# A nanobody against the helical face of KhpA

The site on KhpA, an RNA-binding protein from Bacilli, posed a problem of mixed chemistry. Its helices presented leucine, isoleucine and proline side chains close to serine, threonine and glutamate. A binder had to cover greasy surface while accommodating polar groups that would otherwise be satisfied by water.

Target sequence, possibly a single domain of the protein: MTSTEIDTLIRLIVQPIVIHPESIDIQVEKTQNFEQYTLNVHSDDVGRVIGRNGHVAAAIRTIVHSTINDKSRKVRLLINDHRNHETPAQ

Starting nanobody: QVQLVESGGGLVQAGGSLRLSCAASGSVSDLFLVGWYRQAPGKQREVVATSVRGLPTGYADSVKGRFTISRDNDKNTVDLQMNNLKPEDTADYYCRALKQLSDGDVDDYWGQGTQVTVSS

Predicted complex (target, then binder):
Amino acid sequence: MTSTEIDTLIRLIVQPIVIHPESIDIQVEKTQNFEQYTLNVHSDDVGRVIGRNGHVAAAIRTIVHSTINDKSRKVRLLINDHRNHETPAQ
Amino acid sequence: QVQLVESGGGLVQAGGSLRLSCAASGSVSDLFLVGWYRQAPGKQREVVATSVRGLPTGYADSVKGRFTISRDNDKNTVDLQMNNLKPEDTADYYCRALKQLSDGDVDDYWGQGTQVTVSS
């Protein structure tokens, strides 16, 4: 399975959740030990993408894990938006 | 265990409609993702539509406005209504379900597929 296929799946899941689909950005970093997807969304959409009790973020991680060969590689999904770091603890 | 059986495929003229149905049986109470995928000969498999518990449906751009996914909780079915069909919609269509069993573990189920052919 390719990073392009995973990127497409993440976008398809996230697009109907967000108000600003044009701001969806996915960065992929591959090393020998892991494959990391960093999902950036508009600051107004961060809460939607995480969901109540993290349910949405957990679902996306589960889906990404199930579509990757479960060899020696780990897959990580980060939701990287400055609003997520600032809002509760400003 | 979950078993998925697709139906409703066939031959249709361009501009026509088909309704695909995916009947889920077995331990279906914990399915958190159901969806439709398709694969045309010589092409990569692509996601067409997904339904994740508690989330709105997602659609591939190529089918938005023409395809509609729906769930029937009474019948345990996931349907794909396909309108205004085009030759490029010709593919094998597969139902998929993810069932979460424990932390980090999921069972991934696929149907055998139903073939859709759209003639010009």
């Amino acid at each position: 399975m390719t990073s392009t296929e995973i990127d497409t799946l993440i976008r398809l899941i996230v697009q109907p959740i967000v108000i600003h689909p044009e701001s969806i950005d996915i960065q992929v970093e591959k090393t020998q030990n892991f494959e990391q997807y960093t999902l950036n969304v508009h600051s107004d959409d961060v809460g939607r993408v995480i969901g109540r009790n993290g349910h949405v973020a957990a679902a996306i991680r589960t889906i990404v894990h199930s579509t990757i060969n479960d060899k020696s590689r780990k897959v990580r999904l980060l939701i990287n938006d400055h609003r997520n770091h600032e809002t509760p603890a400003q | 265990q979950v078993q998925l059986v697709e139906s409703g495929g066939g031959l249709v003229q361009a501009g026509g409609s088909l309704r695909l149905s995916c009947a889920a049986s077995g331990s279906v109470s914990d399915l958190f993702l159901v969806g439709w995928y398709r694969q045309a000969p010589g092409k990569q498999r692509e996601v067409v539509a997904t339904s994740v518990r508690g989330l709105p449906t997602g659609y591939a751009d190529s089918v938005k406005g023409r395809f509609t996914i729906s769930r029937d909780n009474d019948k345990n079915t996931v349907d794909l209504q396909m309108n205004n069909l085009k030759p490029e919609d010709t593919a094998d269509y597969y139902c998929r379900a993810l069932k979460q069993l424990s932390d980090g573990d999921v069972d991934d189920y696929w149907g055998q597929g139903t073939q859709v052919t759209v003639s010009s």

All structures and binding effects described here came from computer prediction, and none was measured in a laboratory. Residues were numbered sequentially along each chain, without an antibody numbering scheme. Each mutant was built from the best design so far, the current lead, and compared with it.

## The CDR2 edge and CDR3

T57P changed a CDR2 threonine that only grazed target Pro16. Predicted binding was sharply reduced, and the mutant could not be placed reliably on the target. With so little contact to lose, the likely cause was proline's ring, which restricts the backbone and may have distorted the loop.

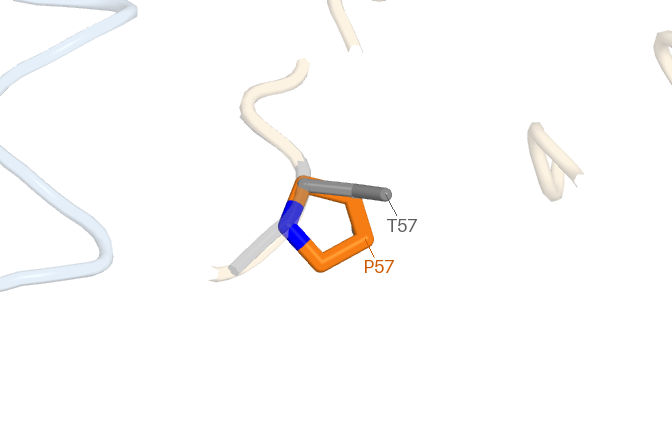
T57P is overlaid on the earlier pose, old side chain gray and new one orange, with no target residue (blue in close-ups) near enough to be drawn. These views use one predicted model apiece and draw its polar contacts as dashes; the description keeps to bonds found in a majority of the models.

L98R replaced a CDR3 leucine that rested against target Ile63 and Ser66. The change was predicted to be severely damaging, leaving no trustworthy binding mode. Arginine probably put a charge against the isoleucine, where shedding water would be costly.

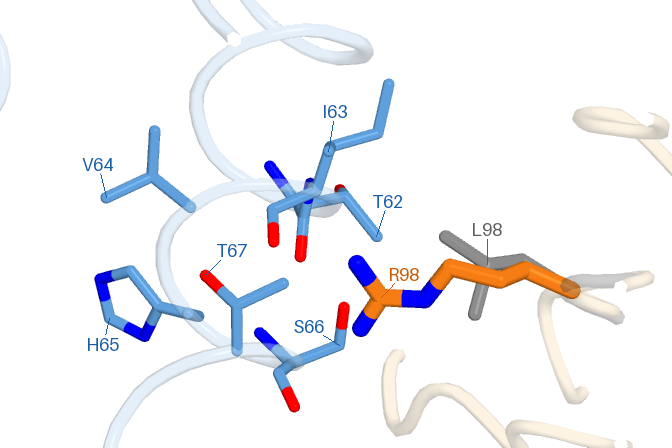
L98R is overlaid on the earlier pose beside target Thr62 through Thr67.

V106T altered a CDR3 valine in contact with target Thr62 and Ser66. Predicted affinity was higher, and this mutant became the current lead. Thr106 no longer touched Thr62 but stayed against Ser66 and formed a hydrogen bond to it. Threonine has nearly the shape of valine, so it plausibly kept the fit while offering the serine a polar partner.

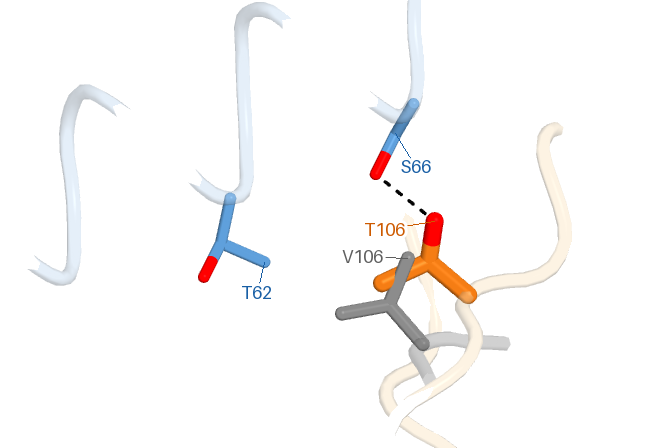
V106T is shown with target Thr62 and Ser66.

## Around target Ser66, Thr67 and Pro16

F32Y+G58V+R96L touched all three CDRs. Binder Phe32 had lain against target Thr62 and Ile63, Gly58 had brushed Leu12 and Pro16, and Arg96 had hydrogen-bonded to Thr67. The mutant underperformed badly in silico and yielded no dependable complex. An added hydroxyl, crowding at position 58 or the loss of arginine's polar group could each have contributed.

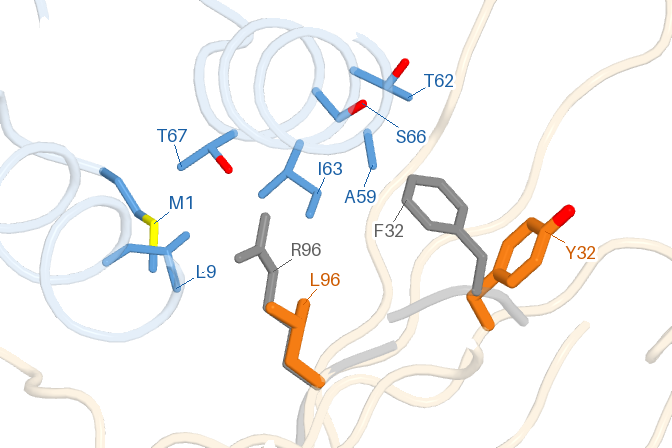
F32Y and R96L are overlaid on the earlier pose among target Met1, Leu9, Ala59, Thr62, Ile63, Ser66 and Thr67.

D108H exchanged a CDR3 aspartate that had only marginal contact with target Ser66. Predicted affinity was lower. His108 made a hydrogen bond to the Ser66 backbone, but the binder lost the salt bridge from Arg45 to target Glu5, along with the hydrogen bonds from Arg96 to Thr67 and from Thr106 to Ser66. The new bond apparently came at the expense of a wider polar network.

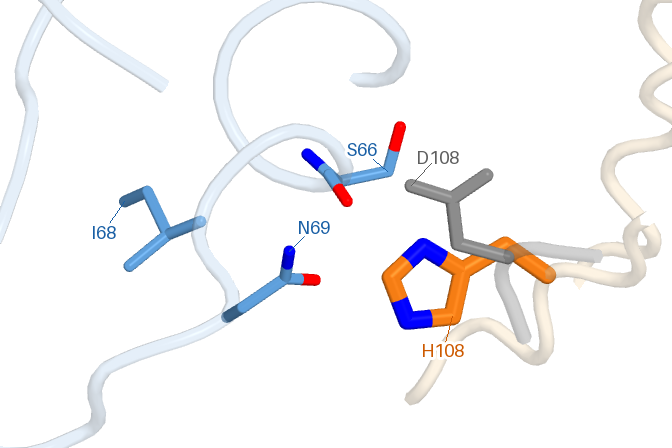
D108H is shown near target Ser66, Ile68 and Asn69.

P56S removed a CDR2 proline that sat against target Pro16 and Ile17. Predicted binding was greatly reduced, and the modelled placement became uncertain. Serine offered less nonpolar surface and more backbone freedom, and either could have loosened the loop's fit.

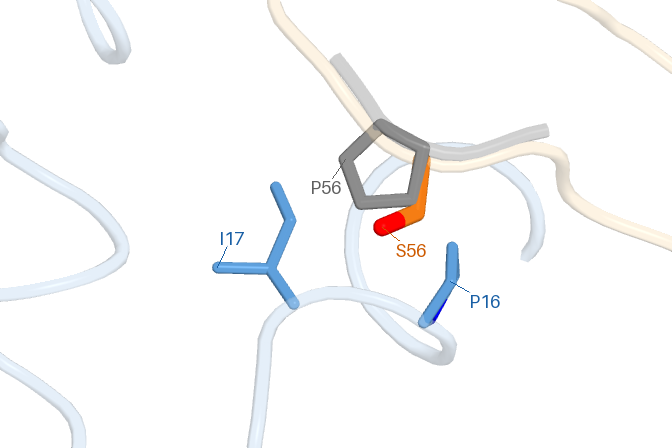
P56S is shown with target Pro16 and Ile17.

T106P replaced the binder threonine that touched and hydrogen-bonded to target Ser66. This was predicted to be highly damaging, with no credible docked structure. Valine had been workable here without a hydroxyl, so the lost bond alone seemed insufficient as an explanation. Proline more likely also disturbed the CDR3 backbone.

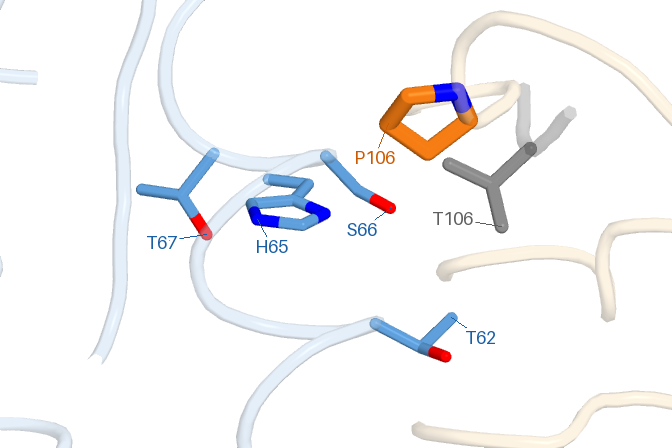
T106P is overlaid on the earlier pose near target Thr62, His65, Ser66 and Thr67.

## CDR1, CDR2 and the nonpolar patch

L33F changed a CDR1 leucine that contacted target Ile63. The mutant outperformed the current lead by a wide margin in silico and took its place, carrying V106T along. Phe33 kept Ile63 and also reached target Leu9. Its broad ring appeared to span nonpolar residues from separate helices, covering surface that leucine had not reached.

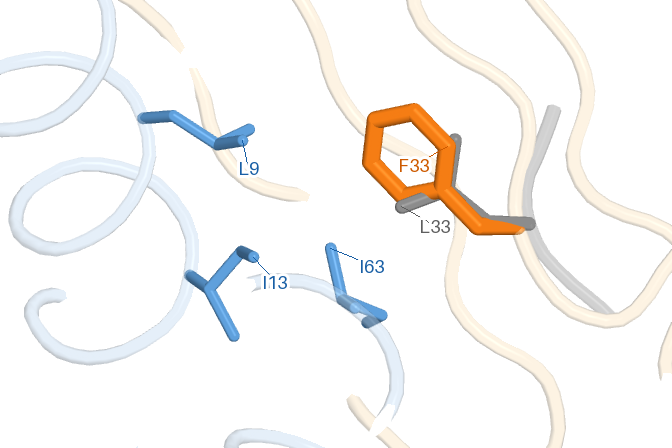
L33F is shown with target Leu9, Ile13 and Ile63.

T57D returned to the CDR2 threonine at the fringe of target Pro16. Predicted binding was essentially unchanged, and the change was not kept. Asp57 likewise only skimmed Pro16. Tolerance of a charge suggested an exposed position, consistent with proline having caused trouble through the backbone.

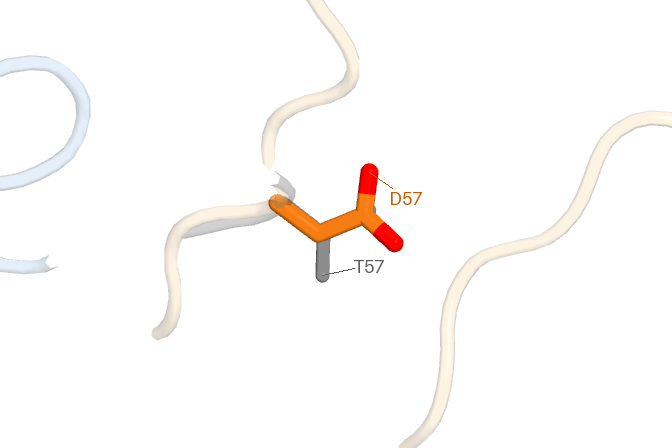
T57D is shown with no target residue close enough to be drawn.

F33M+P56E+L98F replaced binder residues that had met target Leu9 and Ile63 (Phe33), Pro16 (Pro56), and Ile63 and Ser66 (Leu98). Predicted affinity was far lower, and no reliable arrangement of the chains emerged. The mutant had lost an aromatic ring, gained a charge beside a nonpolar patch and added bulk in CDR3, so no one change could be blamed.

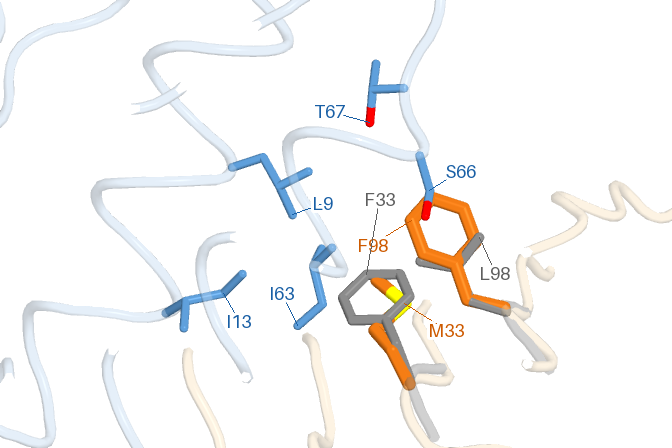
L98F and F33M are overlaid on the earlier pose with target Leu9, Ile13, Ile63, Ser66 and Thr67.

F33M was then made alone, removing the binder ring that bridged target Leu9 and Ile63. It underperformed in silico, though less severely than the triple mutant. Met33 retained Ile63 but lost Leu9, giving the same contact pattern as the original leucine. Hydrophobicity alone seemed insufficient, and the ring's breadth and rigidity probably mattered.

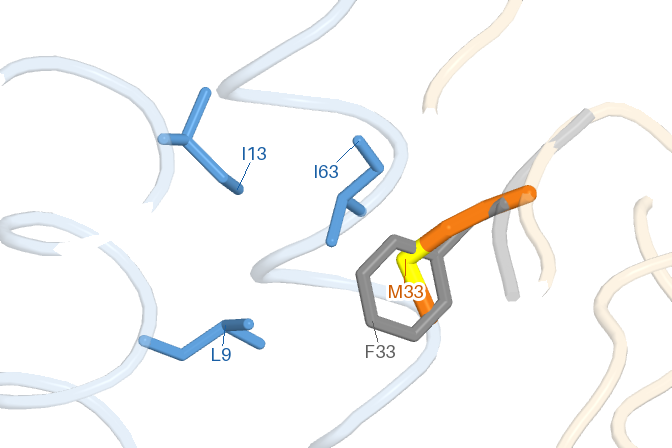
F33M is shown with target Leu9, Ile13 and Ile63.

G58I put a branched side chain on the CDR2 glycine that lay lightly against target Leu12 and Pro16. Predicted binding fell steeply, and the complex could not be modelled with confidence. Although those neighbors were nonpolar, there may have been no room for isoleucine, or the loop may have needed glycine's flexibility.

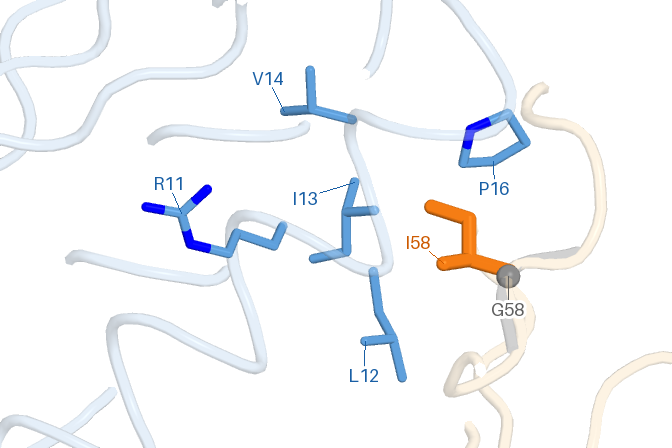
G58I is overlaid on the earlier pose beside target Arg11, Leu12, Ile13, Val14 and Pro16.

F32Y+T50Q+V52P altered binder Phe32, which covered target Ala59, Thr62 and Ile63, together with Thr50, which met Leu12, and Val52, which met Ile13 and Ile63. The combination was predicted to be strongly damaging and gave no convincing bound structure. Polar groups over the nonpolar patch and a proline within CDR2 were plausible causes that could not be separated. Tyr32 was never tested alone.

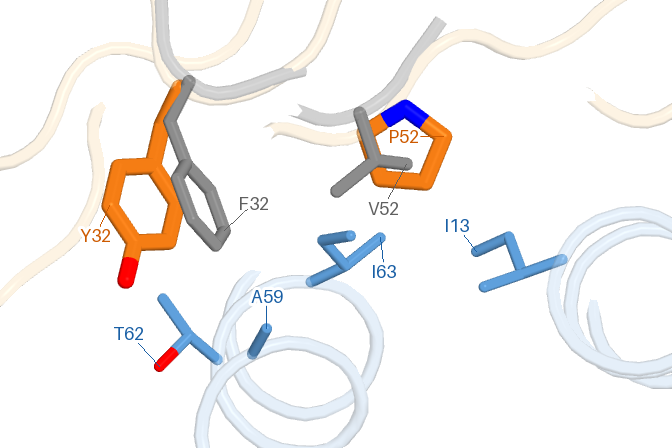
F32Y and V52P are overlaid on the earlier pose with target Ile13, Ala59, Thr62 and Ile63.

## The base of CDR3 and the neighboring loops

R96A shortened the CDR3 arginine that hydrogen-bonded to target Thr67. Predicted affinity was lower. The nanobody adopted a different pose, in which Ala96 touched target His55. This suggested that the arginine helped set the binder's orientation, although the shift prevented assigning the loss to its hydrogen bond alone.

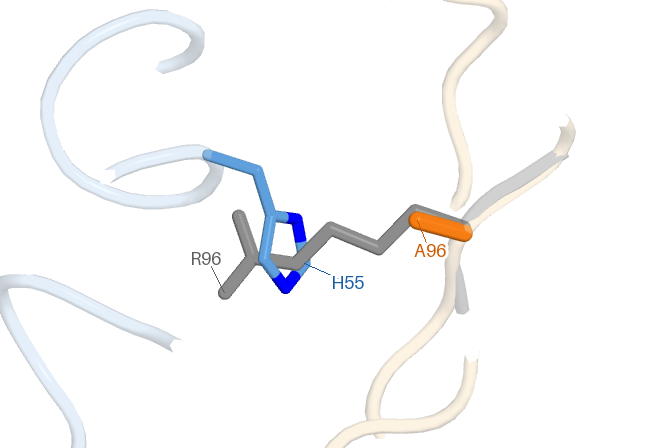
R96A is shown with target His55, the old binder overlaid on the new pose.

T50M+P56F+T57L placed larger nonpolar residues along CDR2, where Thr50 had contacted target Leu12, Pro56 had contacted Pro16, and Thr57 had just reached Pro16. Predicted binding was drastically reduced, and the binder found no well-supported position. The extra bulk may have overfilled the interface. The mutant also lacked Pro56, whose replacement by serine had been enough for a large predicted loss.

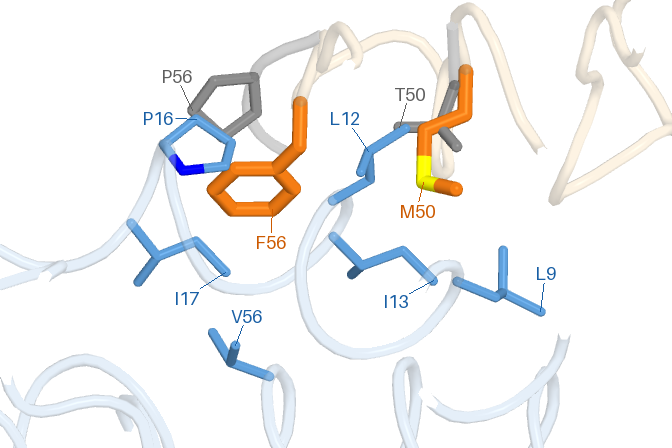
P56F and T50M are overlaid on the earlier pose with target Leu9, Leu12, Ile13, Pro16, Ile17 and Val56.

L31F+F32L+L98I reshaped nonpolar residues in CDR1 and CDR3. Binder Leu31 had no persistent target contact, Phe32 touched Ala59, Thr62 and Ile63, and Leu98 touched Ile63 and Ser66. Predicted binding was improved, making this mutant the current lead. Phe31 also lacked a lasting contact, Leu32 kept Thr62 and Ile63 but left Ala59, and Ile98 kept leucine's partners. Elsewhere, binder Phe33 and Thr50 both gained contact with target Ile13. The loops may have settled more closely onto the patch, but no individual change could be credited.

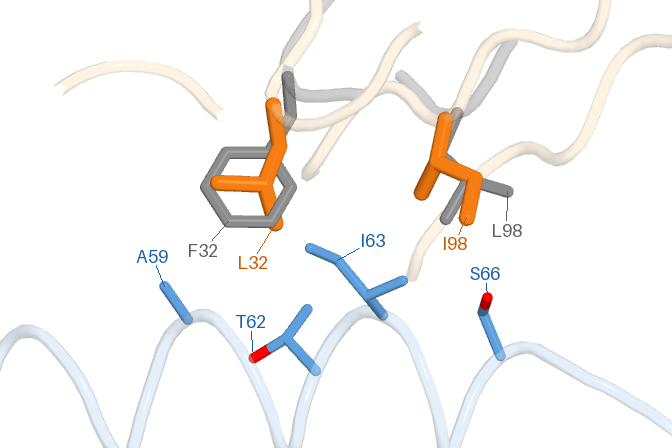
F32L and L98I are shown with target Ala59, Thr62, Ile63 and Ser66.

G58Y introduced an aromatic ring at the CDR2 glycine that skirted target Leu12 and Pro16. The mutant strongly underperformed in silico, and its position on the target was unresolved. Together with the isoleucine result, this pointed to a lack of space or a backbone shape that depended on glycine.

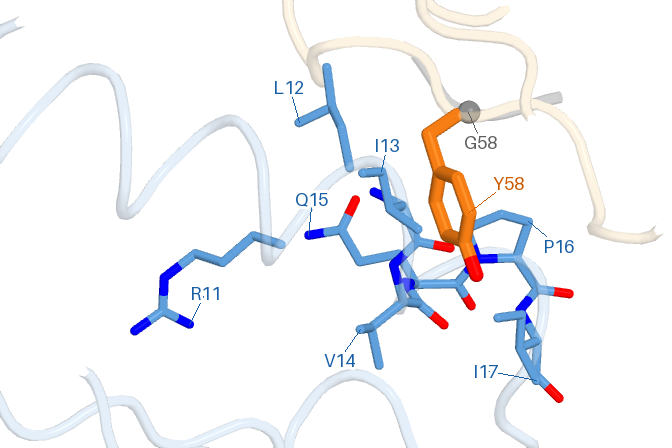
G58Y is overlaid on the earlier pose beside target Arg11 through Ile17.

## The resulting interface

The best design overall carried L31F+F32L+L33F+L98I+V106T. Its predicted binding was greatly improved over the starting nanobody, and its interface was modelled with confidence.

Final sequence: QVQLVESGGGLVQAGGSLRLSCAASGSVSDFLFVGWYRQAPGKQREVVATSVRGLPTGYADSVKGRFTISRDNDKNTVDLQMNNLKPEDTADYYCRAIKQLSDGDTDDYWGQGTQVTVSS

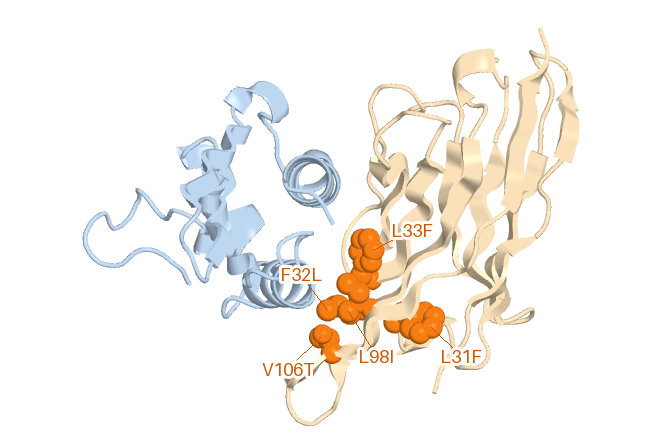
The whole final complex is shown with the target pale blue, the binder pale orange and side chains that differ from the start as orange spheres.

## What the target asked of a binder

The predictions favored closely fitted nonpolar cover for target Leu9, Leu12, Ile13 and Ile63. The clearest gain came from an aromatic ring at binder position 33, which touched Leu9, Ile13 and Ile63 in the final model. Medium-sized aliphatic residues, Leu32 and Ile98, joined it around Ile63, while Val47, Thr50 and Val52 covered the rest of the patch. In CDR2, Leu55 met target Ile17 and Val56, and the predictions favored keeping proline at 56, against Pro16, and glycine at 58. Position 57 tolerated aspartate.

At the rim, they favored polar partners: arginine at binder position 96 for target Thr67, aspartate over histidine at 108, and threonine at 106 beside Ser66, although that threonine's hydrogen bond was not evident in the final model. The framework contributed as well, with Arg45 forming a salt bridge to target Glu5, and Tyr37 and Trp110 resting on Met1.

The predictions argued against arginine at binder position 98, proline at 57 or 106, bulky side chains at 58, and giving up Phe33, Pro56 or Arg96.